# Shaping a minibinder against a Marinomonas YqcC-like protein

The target was a YqcC-like domain-containing protein from Marinomonas, and the sequence used may represent just one domain of it.

Target sequence: MNTAYPMHSRLAELLINVEMVMREGGLWECEPPSEQAMQSNVPFCVDTMSFAQWLRYIMVEKFKVLIEHGAPLPKQCHVSPMAVEAFKEMDPTVLKNLVKRLDKIDQHLSSQTLSDNSVS

The starting design was a minibinder of 66 residues: MQRLFRRLRRLVERLGLSPEEANYLIYIFFFASEEEAREALERAEDPDIREFLRELIEEKRRRARQ

Predicted structure:
């Protein structure tokens, strides 16, 4: 199948990398959020669901839907600062890799704004 | 960043924002450009939301300079 959306295809690859790092750190095996949390799930990382649940079941799923429909992608993904705080007690090597992968998504999405004056 | 996120959480609870309104602010927080955040500020009516957005815009500017 020919892909007409290179930006979306690359994002799909980056999401797989995030999943792989989360699996390596034991973060991917989290329980799905409750139905109640899903219906009013923003922002619930502190009270109703963990940040790992939010990454896997909210952010990744929303990106997958955008990819599936060829919909406009977000301009940024500044999620890594929250990951640093939420996972500060885990294995530092796994956290560093996760931050790197989240930052790669942000870099990819930010490249969509080619009208940035810094590209002189 | 975590300070502003906790403030956002409190605003959602205190103001009783709908899931749609909360999702929009979360989008602005994590995924929107500075310009999109400025557009959100121009449209926002609640004073506490406007103050939150002003602080968020400054944070996005600071990160862009790094």
């Amino acid at each position: 199948m020919n892909t007409a959306y290179p930006m979306h295809s690359r994002l799909a690859e980056l999401l797989i990398n995030v999943e792989m790092v989360m699996r390596e750190g034991g973060l991917w095996e989290c329980e799905p959020p409750s139905e109640q949390a899903m219906q009013s799930n923003v922002p619930f990382c502190v009270d109703t669901m963990s940040f790992a649940q939010w990454l896997r079941y909210i952010m990744v799923e929303k990106f997958k839907v955008l990819i599936e429909h060829g919909a406009p992608l977000p301009k940024q993904c500044h999620v890594s600062p929250m990951a640093v705080e939420a996972f500060k007690e885990m294995d530092p090597t796994v956290l560093k890799n996760l931050v790197k992968r989240l930052d790669k998504i942000d870099q990819h999405l930010s490249s969509q704004t080619l009208s940035d004056n810094s590209v002189s | 960043m975590q300070r502003l996120f906790r403030r956002l959480r409190r605003l959602v609870e205190r103001l009783g924002l709908s899931p749609e309104e909360a999702n929009y602010l979360i989008y602005i927080f994590f995924f929107a450009s500075e310009e999109e955040a400025r557009e959100a500020l121009e449209r926002a009516e609640d004073p506490d939301i406007r103050e939150f957005l002003r602080e968020l815009i400054e944070e996005k500017r600071r990160r862009a300079r790094q």

The target's site combined hydrophobic helical residues, including Trp54, Met59, Phe63, Val79 and Met82, with loops around Pro43 and Gln76. Each candidate was made from the best design so far, called the reference, and compared with it. All structures and effects on binding were computed predictions, and none was measured.

## The aromatic contacts and their surroundings

The first candidate had valine in place of Phe31 and asparagine in place of Ala32. Binder Phe31, on helix 2, nestled among target Trp54, Met59, Phe63, Pro74, Cys77 and Val79, while the loop residue Ala32 grazed target Gln76. Predicted binding was much weaker, and no reliable binding arrangement emerged. Valine was probably too short for the pocket, although the mutations were not separated.

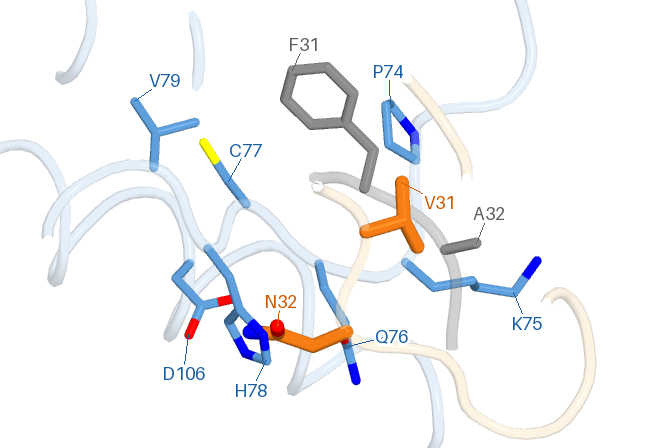
Valine and asparagine in place of Phe31 and Ala32, overlaid on the reference pose near target Pro74, Gln76 and Val79, with old side chains gray, new ones orange and target residues blue. Throughout, dashed lines are the polar contacts of just the one model drawn; a bond that most other predictions lack is treated as absent in the text.

Next came arginine in place of Phe5, a helix 1 residue lying against target Pro43, Cys45 and Met82. This greatly weakened predicted binding and left the binder's placement uncertain. A charged group was presumably a poor substitute for a ring on this nonpolar patch.

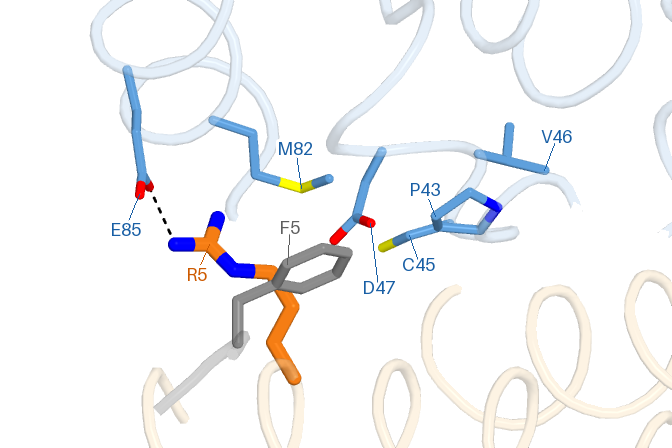
Arginine in place of Phe5, near target Pro43, Cys45 and Met82.

Another candidate combined proline in place of Leu8, methionine in place of Tyr27, tyrosine in place of Phe31 and leucine in place of Arg63. Only the pocket residue Phe31 and Arg63, hydrogen-bonded to target His78, had made steady contacts. Predicted binding was far weaker, with no dependable pose. Proline may have disrupted helix 1, or the pocket may have resisted a hydroxyl.

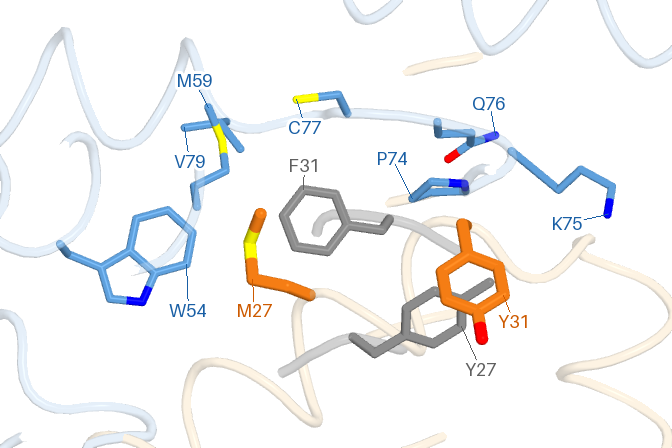
Tyrosine and methionine in place of Phe31 and Tyr27, overlaid on the reference pose near target Trp54, Met59 and Pro74.

Tryptophan in place of Phe30 was paired with serine in place of Lys60. Binder Phe30 rested on target Trp54, Val79 and Met82, whereas Lys60, on helix 4, brushed target Gln76. The pair gave much weaker predicted binding and an unresolved interface. Crowding by the larger ring was one possible cause.

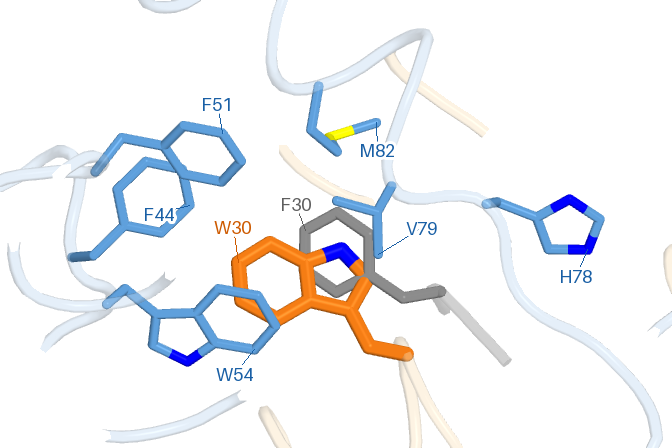
Tryptophan in place of Phe30, near target Trp54, Val79 and Met82.

Glutamate in place of Gln2 altered a helix 1 residue touching target Met82 and Glu85. Predicted binding was about the same, and the reference was retained. The glutamate only skimmed target Glu85, suggesting that the original contacts contributed little.

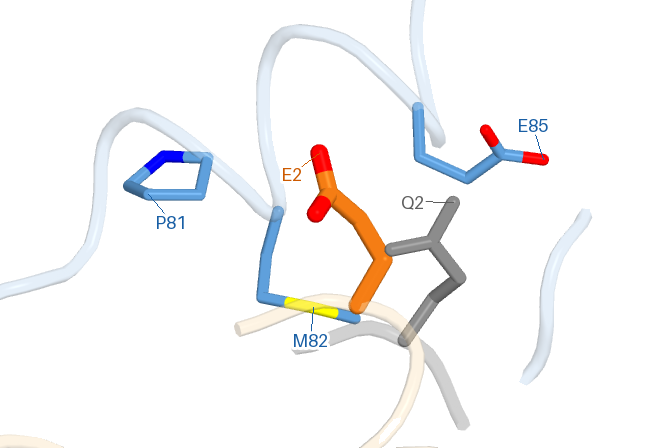
Glutamate in place of Gln2, near target Pro81, Met82 and Glu85.

The next candidate carried tryptophan in place of Arg9, aspartate in place of Pro19, valine in place of Ile26 and tyrosine in place of Phe31. On the target, these residues had respectively formed a salt bridge with Asp47, grazed Ser40, touched Pro43 and filled the pocket. Predicted binding weakened sharply. Without a trustworthy pose, the lost charge pair and added hydroxyl remained only possible explanations.

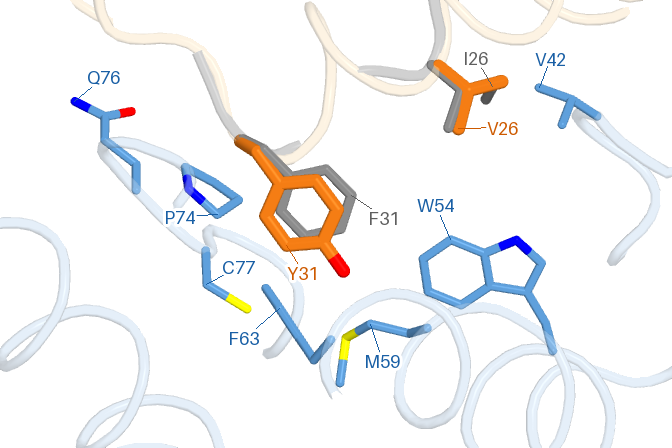
Tyrosine and valine in place of Phe31 and Ile26, overlaid on the reference pose near target Val42, Trp54 and Phe63.

Tryptophan in place of Phe31 changed the pocket residue alone. Predicted binding was weaker, and the binder could not be placed with confidence. Aromatic character was evidently insufficient, perhaps because the fused rings were too bulky.

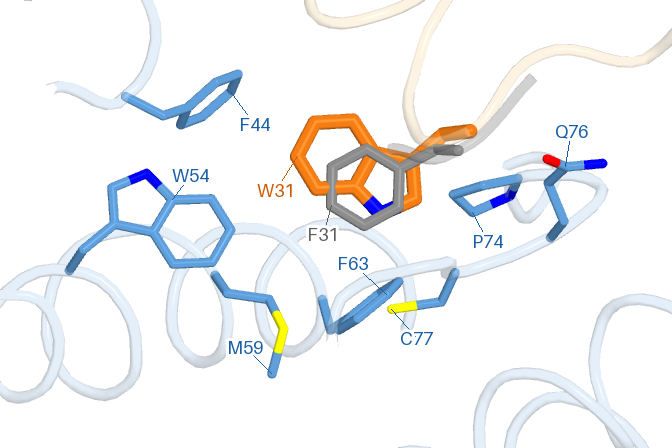
Tryptophan in place of Phe31, near target Trp54, Met59 and Phe63.

Isoleucine in place of Val12 accompanied methionine in place of Ile26. Binder Val12 just reached target Val42, and Ile26 leaned on target Pro43. The result was weaker predicted binding, with no settled pose to explain it.

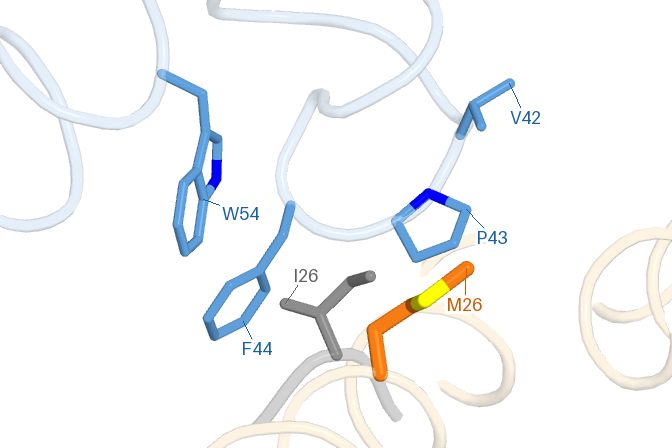
Methionine in place of Ile26, near target Val42, Pro43 and Trp54.

## The helices facing target Trp54 and Met82

Alanine in place of Phe30 came with aspartate in place of Ser33. The binder's ring had covered target Trp54, Val79 and Met82, while its loop serine lightly touched target Lys75 and Gln76. Predicted binding was stronger, and this candidate became the reference.

Binder Ala30 kept the backbone hydrogen bond to target His78, and the pose shifted. Binder Gln2 now reached target Val84, binder Phe5 and Arg6 met target Glu85, and binder Arg9 moved its salt bridge from target Asp47 to Glu85. Removing the ring may have let the helices settle more favorably, though the aspartate could have contributed.

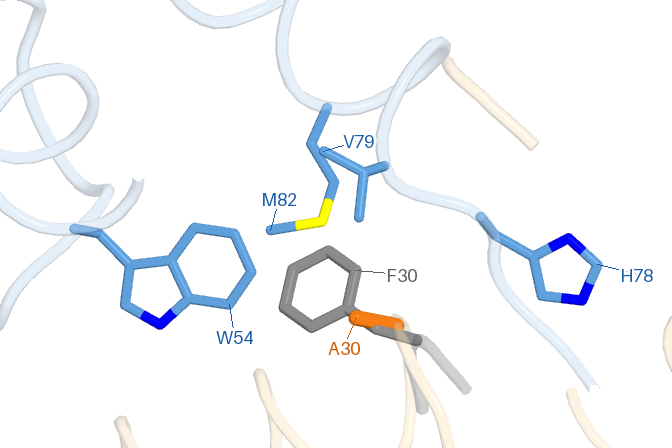
Alanine in place of Phe30, near target Trp54, His78 and Met82.

Tyrosine was then put in place of both Met1 and Arg9. Binder Met1 lay against target His78 and Pro81, while Arg9 supplemented its salt bridge with hydrogen bonds to the target backbone at Cys45, Val46 and Glu85. Much weaker predicted binding followed, without a reliable pose. Tyrosine probably could not reproduce arginine's polar network, although either mutation might have been responsible.

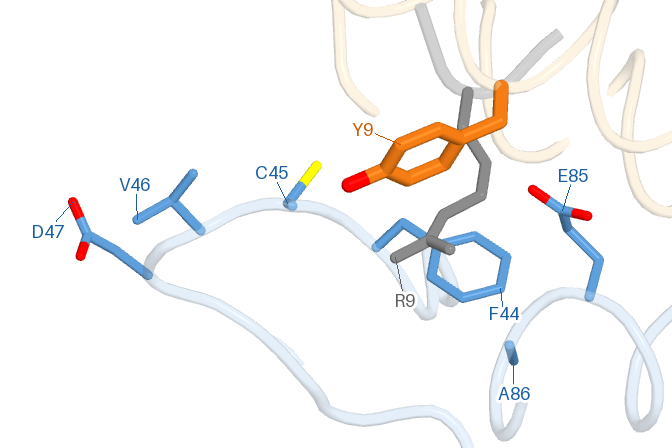
Tyrosine in place of Arg9, near target Cys45, Val46 and Glu85.

Serine in place of Phe31 exchanged the ring lying among target Trp54, Met59 and Phe63 for a small polar group. Predicted binding became far weaker. Serine made only glancing contact with target Gln76 and Cys77, so this isolated mutation suggested that filling the hydrophobic pocket mattered greatly.

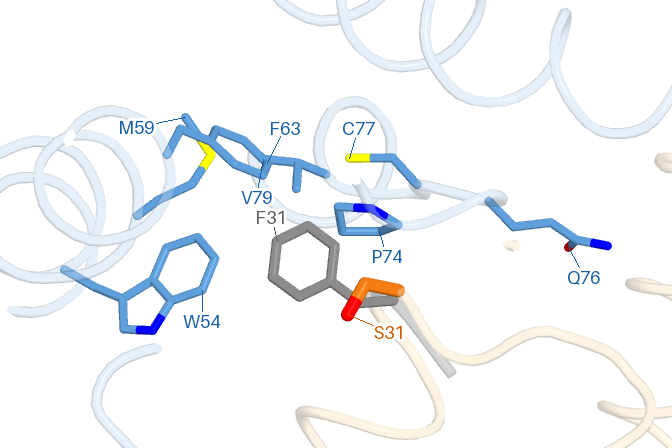
Serine in place of Phe31, near target Trp54, Phe63 and Cys77.

## The surface from target Phe44 to Lys62

Glutamate in place of Tyr27 changed a helix 2 residue with no consistent target partner. It strengthened predicted binding and was carried forward. Binder Glu27 formed a salt bridge with target Lys62, and binder Asn23 gained a hydrogen bond to target Trp54. Pairing opposite charges beside the pocket probably steadied the helix on the target.

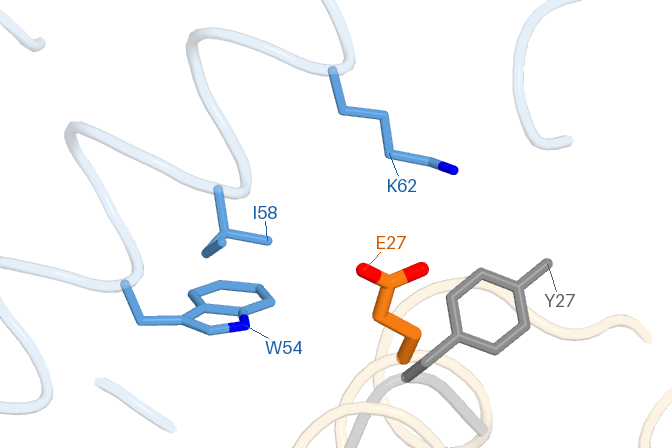
Glutamate in place of Tyr27, near target Trp54, Ile58 and Lys62.

Phenylalanine in place of Pro19 was combined with isoleucine in place of Lys60. The proline touched target Met38 and Phe44, and the lysine skimmed target Gln76 and His78. Predicted binding was essentially unchanged, so neither was kept. The new ring also reached target Pro33 and Ile58, while the isoleucine had no lasting contact. Either the extra packing added little or the effects cancelled.

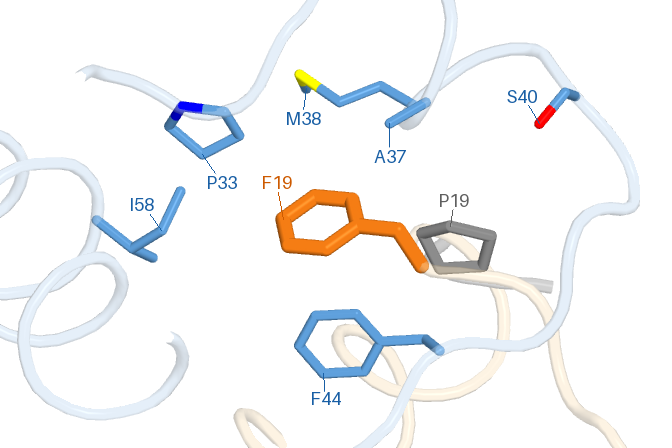
Phenylalanine in place of Pro19, near target Pro33, Met38, Phe44 and Ile58.

Isoleucine in place of Val12 and methionine in place of Ile26 returned, alongside glycine in place of Ala32 and alanine in place of Arg63. By now binder Val12 touched target Pro43, and Ile26 touched target Cys45 and Trp54. The other two grazed target Gln76 and His78, respectively. Stronger predicted binding made this the new reference.

Binder Ile12 met target Phe44, and binder Met26 extended among target Val46, Phe51, Trp54 and Met82. The same pair had weakened predicted binding in the starting design. The intervening shift may have brought this hydrophobic patch within reach of the flexible methionine, but the accompanying mutations could also explain the difference.

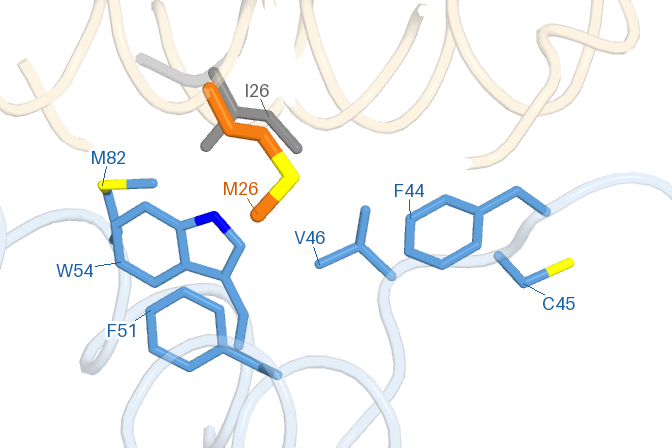
Methionine in place of Ile26, near target Val46, Phe51, Trp54 and Met82.

## The hydrophobic center and its polar borders

One candidate introduced glutamate in place of Arg9, aspartate in place of Glu13, asparagine in place of Phe29 and glutamine in place of Ala30. On the target, the arginine paired with Glu85, the original glutamate brushed Phe44, the phenylalanine touched His78 and Met82, and the alanine touched Trp54 and Met82. Predicted binding was much weaker, and no convincing pose remained. Repulsion from target Glu85 and polar groups on a nonpolar surface were both plausible causes.

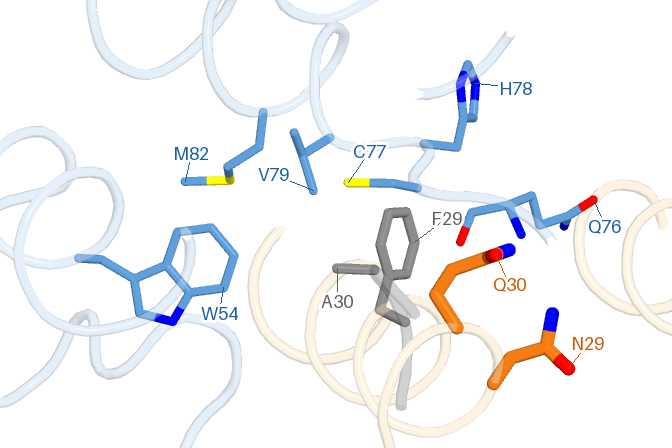
Glutamine and asparagine in place of Ala30 and Phe29, near target Trp54, His78 and Met82.

Phenylalanine in place of Ala30 was tried with glutamate in place of Gln2, leucine in place of Phe29 and serine in place of Asp33. Binder Phe29 and Ala30 shared target Met82, Gln2 hydrogen-bonded to target Glu85, and Asp33 had no steady partner. This combination greatly weakened predicted binding. The restored ring reached target Phe51 and Val79, but binder Pro19 and Ala22 left target Phe44, and binder positions 2 and 23 lost their hydrogen bonds. Added bulk may have pried helix 2 away, though its effect was not isolated.

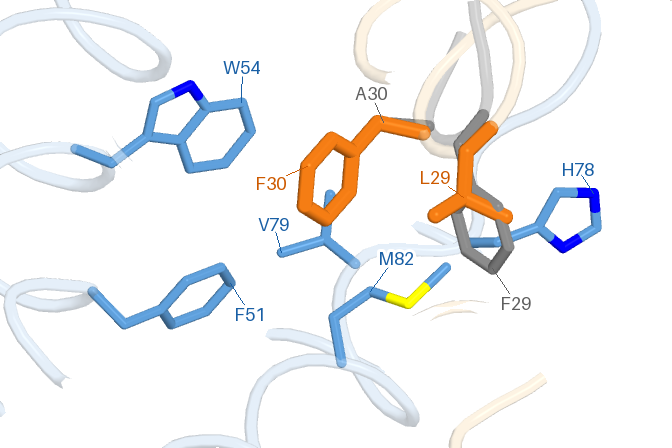
Phenylalanine and leucine in place of Ala30 and Phe29, near target Phe51, Trp54 and Met82.

Tyrosine in place of Arg6 was paired with phenylalanine in place of Met26. The arginine formed a salt bridge with target Glu85, and the methionine occupied the patch around target Phe51. Predicted binding was far weaker. Tyrosine touched target Glu85 without pairing charges, and phenylalanine missed target Val46 and Phe51. Both the lost charge and the rigid ring may have contributed.

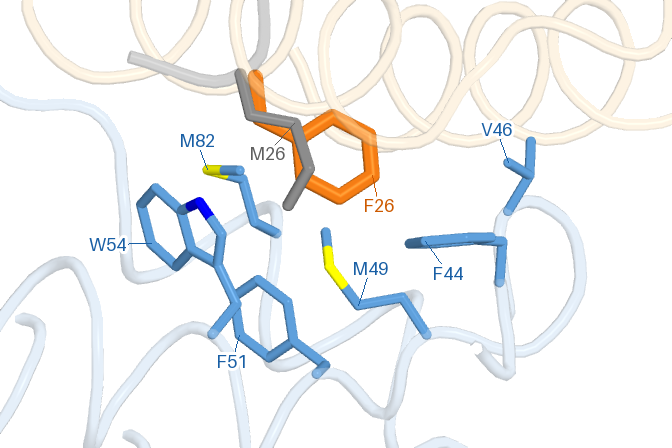
Phenylalanine in place of Met26, near target Val46, Phe51 and Trp54.

Leucine in place of Lys60 changed a residue that now lay against target Gln76 and shared a backbone hydrogen bond with it. The candidate showed weaker predicted binding. Leucine preserved the packing but lost the bond, suggesting that polar contact mattered at this edge.

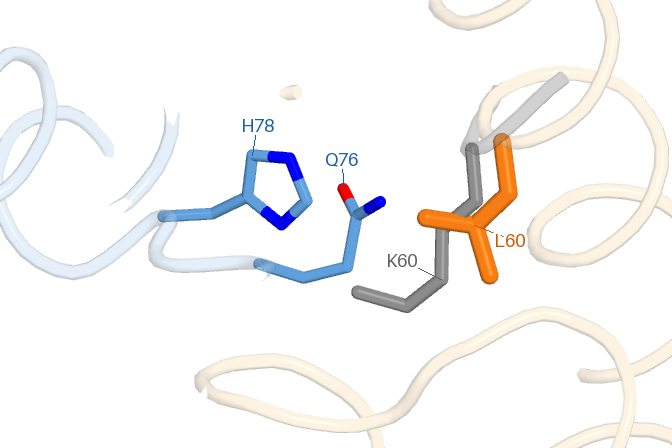
Leucine in place of Lys60, near target Gln76 and His78.

Another combination placed leucine in place of Met1, asparagine in place of both Ala22 and Met26, and threonine in place of Phe31. Their respective target partners had been His78 and Pro81, Phe44, the Phe51 patch and the pocket. Predicted binding came out weaker. The first two kept their partners, but binder Asn26 lost target Val46 and Phe51. Binder Thr31 hydrogen-bonded to target Lys62 while packing against only Phe63 and Pro74. New contacts probably failed to repay the lost hydrophobic burial.

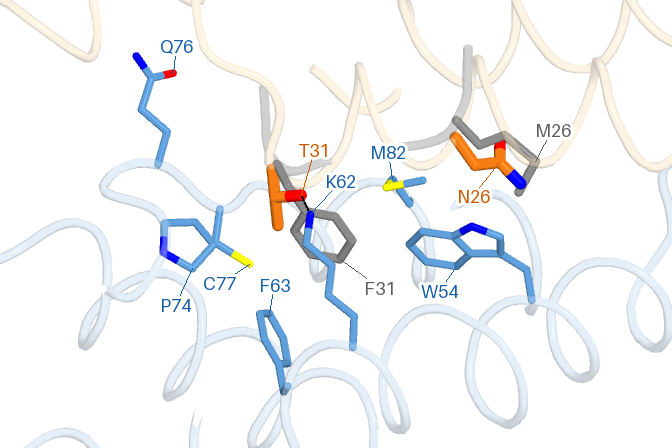
Threonine and asparagine in place of Phe31 and Met26, near target Trp54, Lys62 and Phe63.

## What the target favors

The best design overall carried Ile12, Met26, Glu27, Ala30, Gly32, Asp33 and Ala63. Its interface was confidently modelled, and its predicted binding was much stronger than that of the starting design.

Final sequence: MQRLFRRLRRLIERLGLSPEEANYLMEIFAFGDEEEAREALERAEDPDIREFLRELIEEKRRAARQ

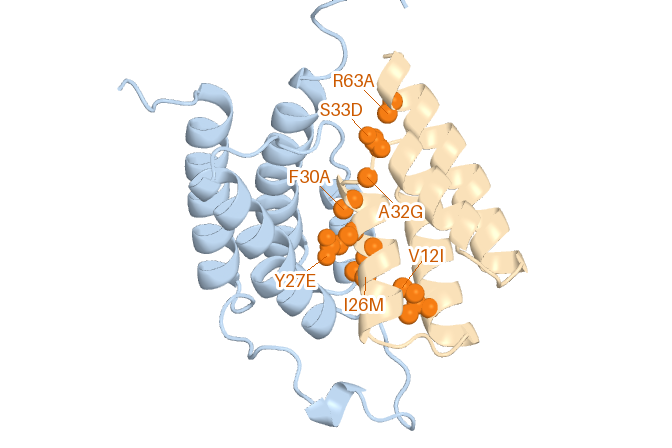
The final complex, with the target pale blue, the binder pale orange and side chains that differ from the start as orange spheres.

The predictions favored phenylalanine at binder position 31, in the pocket lined by target Trp54, Met59 and Phe63. Every candidate with a smaller, larger or more polar residue there fared worse. They also favored phenylalanine over arginine at binder position 5, against target Met82. Evidence from combined mutations supported a small residue at binder position 30 and, in that setting, flexible methionine at 26 and isoleucine at 12.

Around this center, the predictions favored complementary polar groups: binder Glu27 opposite target Lys62, binder Lys60 beside target Gln76 and, less directly, binder Arg6 and Arg9 opposite target Glu85. They argued against removing those partners, putting polar side chains on the hydrophobic center, or adding bulk at binder position 30 that gains local contacts at the apparent expense of the wider fit.